# Nanobody designs against an ArnR1-like winged helix-turn-helix protein

The target is an ArnR1-like winged helix-turn-helix domain-containing protein from Candidatus Bathyarchaeota archaeon.

Target sequence: MPHQKPSKLELYVEILRSLEKLQSSNILSIQEATNIEQAFLRRAMSFLEAQNLVRRESVQNETFYMTTPRGDRVSRYFTASPQPEQPNENPLNRLA

Starting nanobody, numbered sequentially along the chain: EVQLVESGGGLVQAGGSLRLSCVASGITISDDLMAWYRQPPGNERDWVATILGDVTGYADSVKGRFTVSRDNAKNTLYLQMNSLEPEDTATYYCWDLDYKIWGQGTLVTVSS

Modelled complex:
Amino acid sequence: MPHQKPSKLELYVEILRSLEKLQSSNILSIQEATNIEQAFLRRAMSFLEAQNLVRRESVQNETFYMTTPRGDRVSRYFTASPQPEQPNENPLNRLA
Amino acid sequence: EVQLVESGGGLVQAGGSLRLSCVASGITISDDLMAWYRQPPGNERDWVATILGDVTGYADSVKGRFTVSRDNAKNTLYLQMNSLEPEDTATYYCWDLDYKIWGQGTLVTVSS
């Protein structure tokens, strides 16, 4: 992180980016990949799940987390610095 | 018929304030990631502010002066702009990531 402590939003985006790259991961692997403090990470995962950006799945008593389609879109919004395309970019979504 | 309609733009003197509104119709925006962008004359569209849930983020050029907020009862996104400068002159657009739609824009002109 640069010269300032990262904002809550920046940390949430970092979690999403890491999880998108890992595709499916348990909490320990997410913590290792992000180096985020455990108490904050647990709260962040709860927030991300409540926002439908992350979901969980249990496989043989182990919990795995993955991004939802919405989580992927949010991650890419912040990662690729995309300019939302010009007003004519999806005429079906711009019916008026 | 999904659309976003911005309003509240106009001519204001430097140091003044304006509040922009973005009213959504055909969708409910309460949980959407929404953002304000602006396009200064002759320039590209620049990011201004984002809201996701109750978490917000701002471009450095507007931090401390602009505030994004949302009123779910009115299905409306707001941008409160204070301490306006001539460099803030632009057409301001709201954008909804979840529906990938732009509003039509509202012109803000800040005179010295």

All structures and changes in binding described here are computational predictions, not measurements.

## G53->S/I101->P

Predicted affinity decreases with G53->S/I101->P relative to the starting design, which remains the parent (the best design so far). Binder G53 in CDR2 only grazes target Q51, and I101 in CDR3 only grazes target R94. The variant has no reliable modelled placement, so its contacts are unknown. Little direct contact is at stake, but replacing glycine and introducing proline both restrict the backbone, which may disturb the loops.

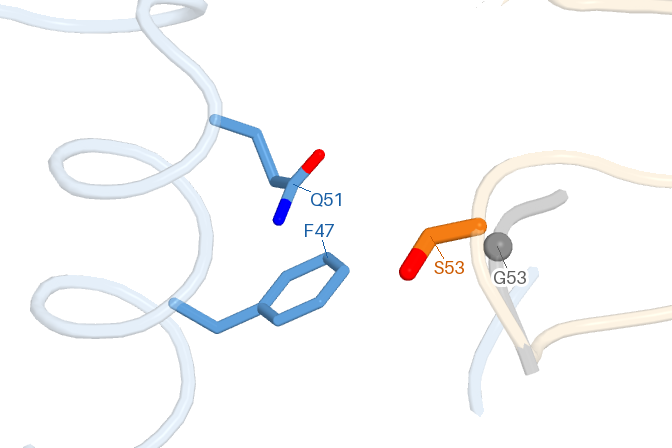
G53->S near target F47 and Q51, with the old side chain in gray, the new one in orange and target residues in blue. Only one of the repeated predictions is pictured each time, with dashes for its possible hydrogen bonds; some don't hold up in repeat predictions, and the text doesn't count them.

## V55->T/L97->Y

V55->T/L97->Y is expected to hurt binding substantially. In the parent, V55 in CDR2 nestles against target K8, L9, Y12 and F47, while L97 in CDR3 lies along target R73, V74 and Y77. The variant's position on the target is uncertain. Threonine brings a hydroxyl into a largely nonpolar patch, and tyrosine may be too bulky for the leucine site, so either could be responsible.

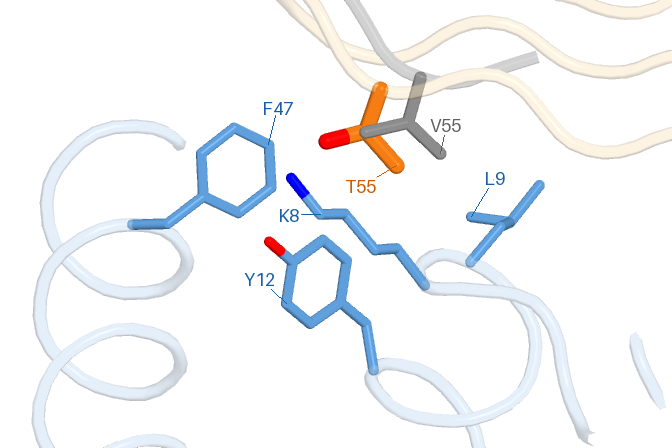
V55->T with target K8, L9, Y12 and F47.

## L52->Y/W95->F

With L52->Y/W95->F, predicted binding is sharply reduced. The parent's L52 in CDR2 rests against target L53, and its W95 in CDR3 meets target Y77 and P84. No dependable complex emerges for the variant. One edit enlarges a hydrophobic contact residue and the other shrinks one, and this design cannot separate their effects.

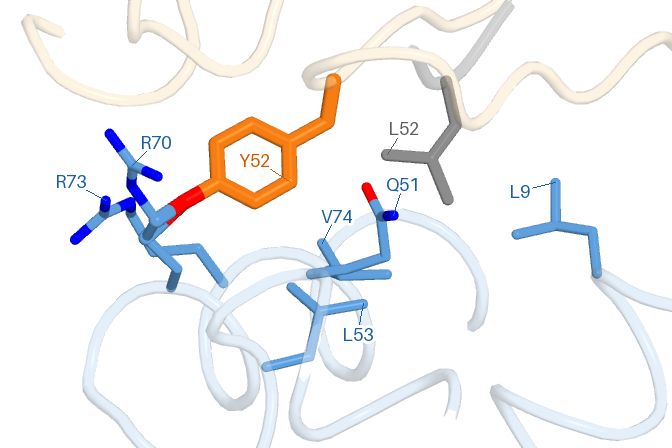
L52->Y among target residues including L9, Q51, L53 and R70.

## L52->P/Y99->F

A large decrease in predicted affinity follows L52->P/Y99->F, and the binding mode is left unresolved. Binder Y99 in CDR3 has no persistent contact with the target and loses only a hydroxyl. Proline at 52 is the likelier cause, since it removes the leucine that reaches target L53 and constrains the CDR2 backbone.

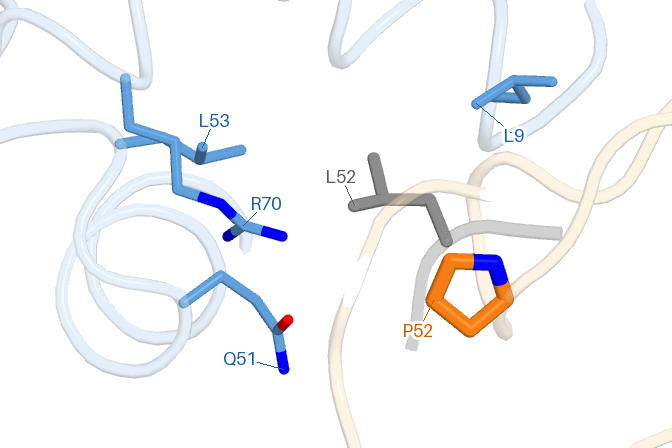
L52->P, overlaid on the earlier design's pose, with target L9, Q51, L53 and R70.

## D32->Y/L52->T

D32->Y/L52->T also strongly reduces predicted binding. Binder D32 in CDR1 lies at the fringe of target R70, and L52 supplies a nonpolar contact with target L53. The variant cannot be placed with confidence. It may suffer from losing a negative charge near the arginine, from the shorter and more polar residue at 52, or from both.

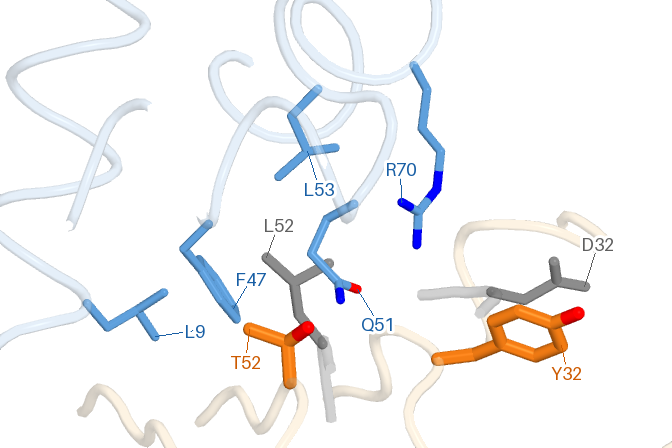
L52->T and D32->Y with target L9, F47, Q51, L53 and R70.

## L33->Q/I101->Y

Predicted affinity falls steeply for L33->Q/I101->Y. The parent's L33 in CDR1 sits against a hydrophobic cluster formed by target V74, Y77 and F78, whereas I101 is peripheral. No trustworthy arrangement is found after the edits. Burying a glutamine amide in that cluster would plausibly be costly, although the tyrosine may contribute too.

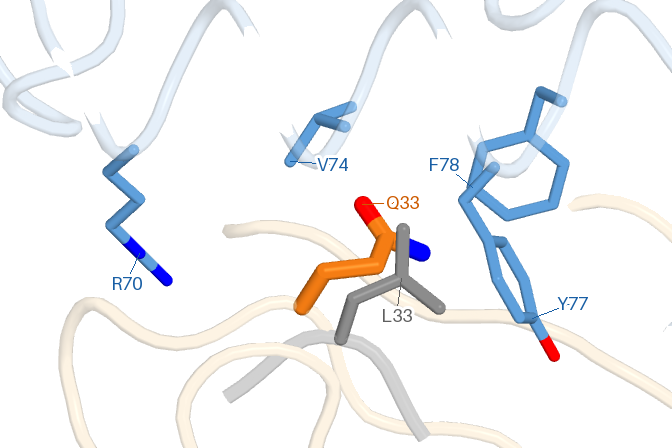
L33->Q with target R70, V74, Y77 and F78.

## L97->S/I101->Y

L97->S/I101->Y is expected to hurt binding, and its modelled complex is unreliable. Serine is too short to reproduce the contact that binder L97 makes along target R73, V74 and Y77, so lost hydrophobic coverage is a reasonable explanation. The tyrosine at 101, replacing a marginal contact with target R94, again has no separate test.

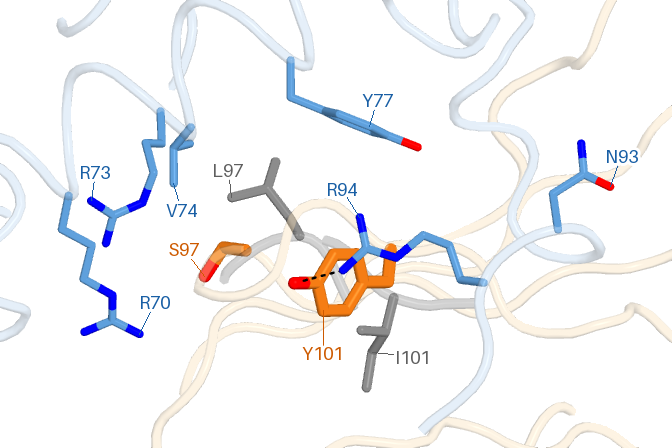
L97->S and I101->Y with target R70, R73, V74, Y77, N93 and R94.

## T50->A/D98->S

Predicted binding is reduced by T50->A/D98->S, leaving the starting design as the parent. Binder T50 in CDR2 hydrogen-bonds to target Y77, and D98 in CDR3 forms a salt bridge with target R70. Although the variant's contacts are unresolved, alanine cannot make that side-chain hydrogen bond and serine has no charge to pair with arginine. Either loss could explain the result.

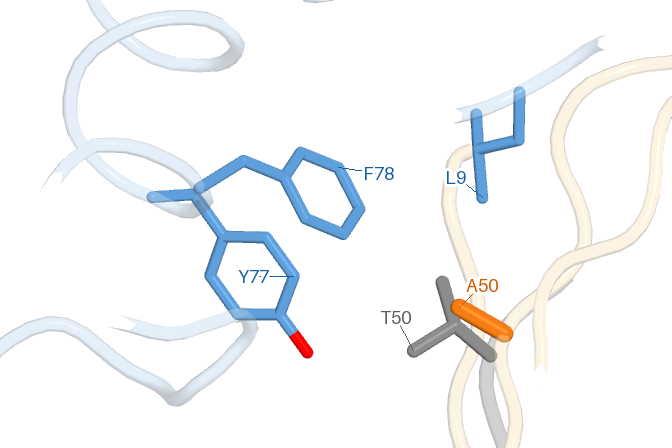
T50->A with target L9, Y77 and F78.

## G57->D/L97->M

Predicted affinity increases with G57->D/L97->M, and this design becomes the parent. In CDR2, G57 only brushes target L9, whereas D57 leans against it and hydrogen-bonds to target S7. The aspartate also comes close to the like-charged target E10, a possible cost. M97 keeps the leucine's contacts with target R73, V74 and Y77, as suits a flexible nonpolar side chain of similar size.

The binder also shifts on the target. The added contacts at 57 offer an explanation for the gain, but neither edit is tested alone.

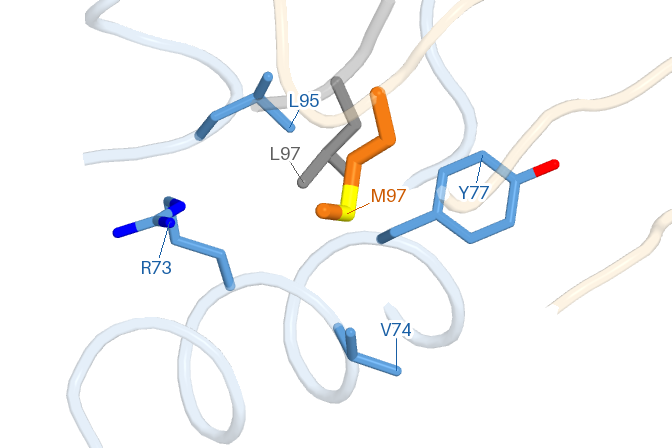
L97->M with target R73, V74, Y77 and L95.

## L52->V/G53->S

Against the new parent, L52->V/G53->S greatly reduces predicted binding and gives no well-defined complex. Binder L52 now contacts target L9, while G53 still only skims target Q51. Valine keeps the nonpolar character but may lack the reach of leucine. Serine at 53 has now appeared in two designs with lower predicted affinity, so it is also suspect.

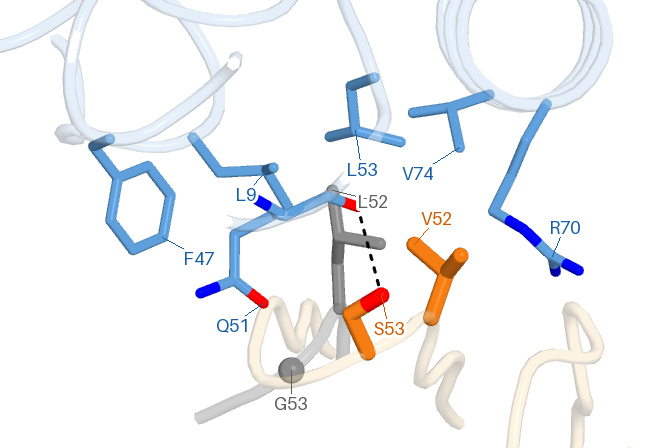
L52->V and G53->S among target residues including L9, F47, Q51 and L53.

## T50->G/V55->E

T50->G/V55->E is expected to hurt binding severely. The parent's T50 touches target L9 as well as hydrogen-bonding to target Y77, and V55 covers target K8, L9, Y12 and F47. Where the variant would sit is unclear. Glycine removes the side chain at 50, and glutamate brings charge to a mostly hydrophobic site, a cost that target K8 may be unable to offset.

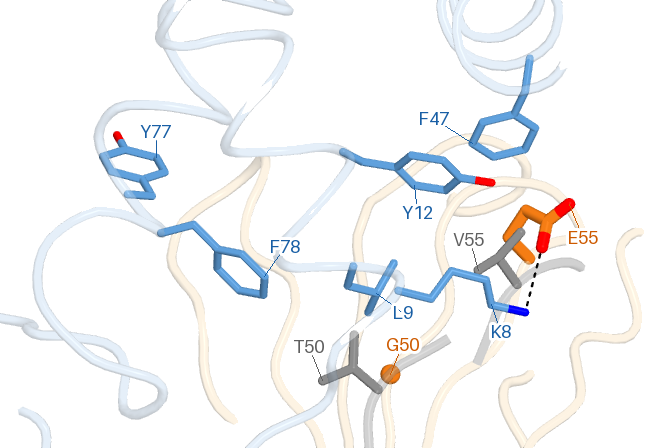
V55->E and T50->G with target K8, L9, Y12, F47, Y77 and F78.

## T50->H/D54->H

With T50->H/D54->H, predicted binding is greatly improved, and both edits are carried forward into the parent. Binder H50 retains the contact with target L9 and the hydrogen bond to target Y77, and adds close contact with target Y77 and F78. Histidine seems suited to this spot because it combines a flat ring with hydrogen-bonding nitrogens.

Also in CDR2, H54 settles against target F47, which D54 scarcely reached. An imidazole is probably a better neighbor for phenylalanine than a carboxylate is. The binder shifts again, with its L52 gaining contact with target F47 and its Y37 losing contact with target P82. How the gain divides between the histidines is unknown.

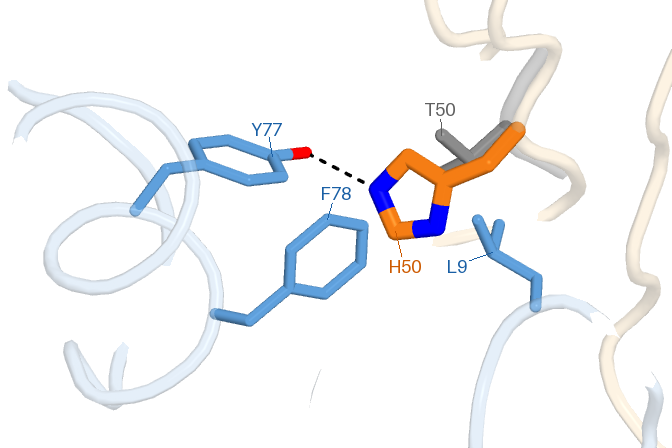
T50->H with target L9, Y77 and F78.

## T28->D/H50->T

Predicted affinity decreases sharply for T28->D/H50->T, which has no convincing placement on the target. Binder T28 in CDR1 makes no lasting target contact, while H50 engages target L9, Y77 and F78. Returning to threonine removes the ring from this cluster. That supports a role for H50, although an indirect effect of the added charge at 28 cannot be excluded.

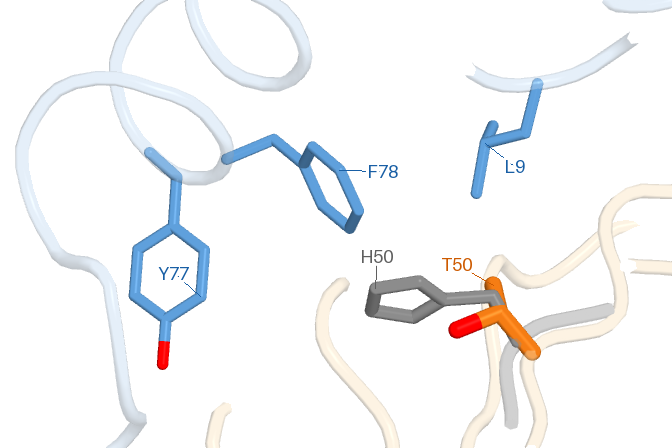
H50->T with target L9, Y77 and F78.

## V55->I/K100->R

V55->I/K100->R leaves predicted binding essentially unchanged, and the parent is kept. Binder I55 meets the same target residues as valine, K8, L9, Y12 and F47, so the site appears to accept a slightly larger nonpolar residue. In CDR3, K100 has no regular target contact, and R100 makes only glancing ones with target R73 and P91.

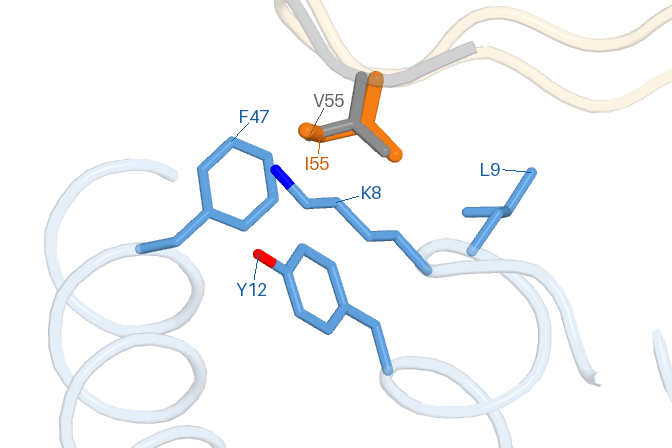
V55->I with target K8, L9, Y12 and F47.

## V55->I/W95->F

Predicted affinity stays about the same with V55->I/W95->F, so neither edit is adopted. Binder I55 again preserves the valine's contacts. F95 remains against target Y77 but loses the tryptophan's contact with target P84, suggesting that the smaller aromatic ring is sufficient in this parent.

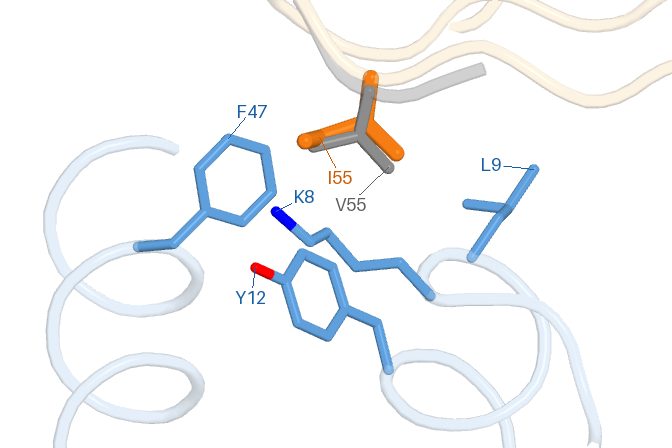
V55->I alongside target K8, L9, Y12 and F47.

## D31->Q/W95->F

D31->Q/W95->F is expected neither to help nor to hurt appreciably, and the parent stands. Binder residue 31 in CDR1 hydrogen-bonds to target R70 through the backbone both before and after the edit, which may explain why its side chain can change. Here F95 reaches both target Y77 and P84. The binder's framework residue R45 gains a backbone hydrogen bond with target Q83, without a clear net benefit.

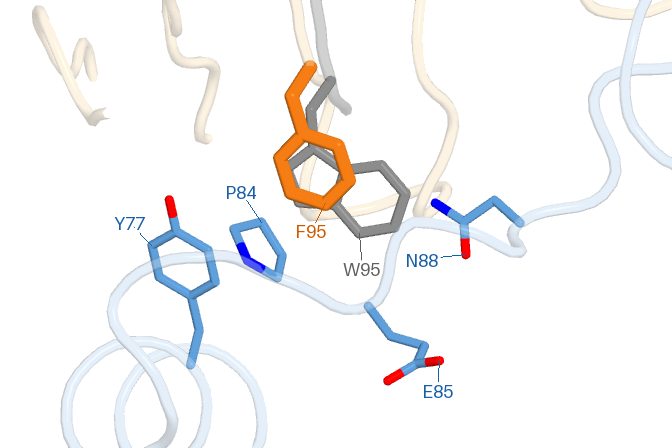
W95->F with target Y77, P84, E85 and N88.

## H50->W/D57->Y

Predicted binding is strongly reduced by H50->W/D57->Y, and the variant's interface cannot be defined. Tryptophan may be too large for the space that binder H50 occupies among target L9, Y77 and F78. Tyrosine at 57 removes the charge near target E10, but it also replaces the aspartate that hydrogen-bonds to target S7 and adds bulk beside target L9. Crowding at either position is plausible.

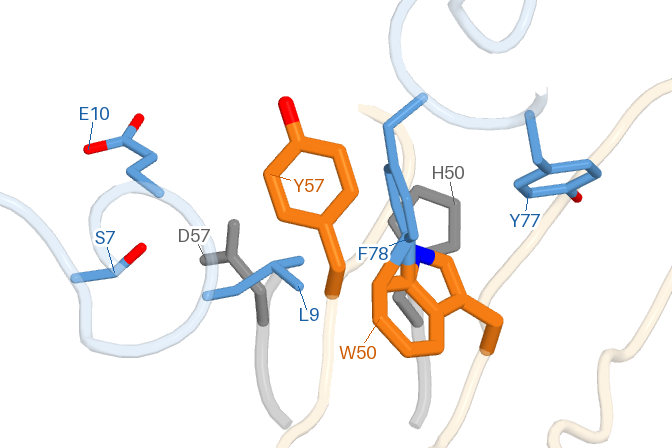
H50->W and D57->Y with target S7, L9, E10, Y77 and F78.

## The resulting complex

The best design overall carries T50->H/D54->H/G57->D/L97->M. Its predicted binding is much improved over the starting design, and its modelled interface is of moderate confidence.

Final sequence: EVQLVESGGGLVQAGGSLRLSCVASGITISDDLMAWYRQPPGNERDWVAHILGHVTDYADSVKGRFTVSRDNAKNTLYLQMNSLEPEDTATYYCWDMDYKIWGQGTLVTVSS

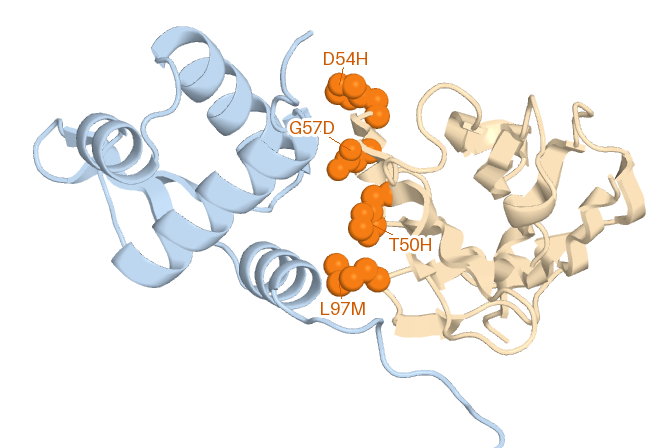
The whole final complex, with the target in pale blue, the binder in pale orange and side chains that differ from the start as orange spheres.

## What the predictions favor

The predictions favor close coverage of two neighboring, largely hydrophobic patches on the target's helices. Target V74, Y77 and F78 are covered collectively by binder L33, H50, W95 and M97. The preferred side chains are leucine at 33, a compact hydrogen-bonding ring at 50, an aromatic at 95 (tryptophan or phenylalanine) and a medium-sized nonpolar residue at 97. Target Y77 also hydrogen-bonds with binder Y37 and H50.

The patch around target L9, Y12 and F47 is served by CDR2, with leucine at 52, histidine at 54 and valine or isoleucine at 55. Polar contacts flank the patches: binder D57 bonds to target S7, while target R70 forms a salt bridge with binder D98 and a backbone hydrogen bond with residue 31, where glutamine is also tolerated. Framework residues Y37, R45 and W102 meet the target loop from Q83 to P87, but are not varied.

Because edits come in pairs, individual preferences remain inferences. The predictions argue against replacing binder L52 or G53, placing polar or charged side chains at 33 or 55, putting serine or tyrosine at 97, giving up the charge at 98, and either shrinking H50 or enlarging it to tryptophan.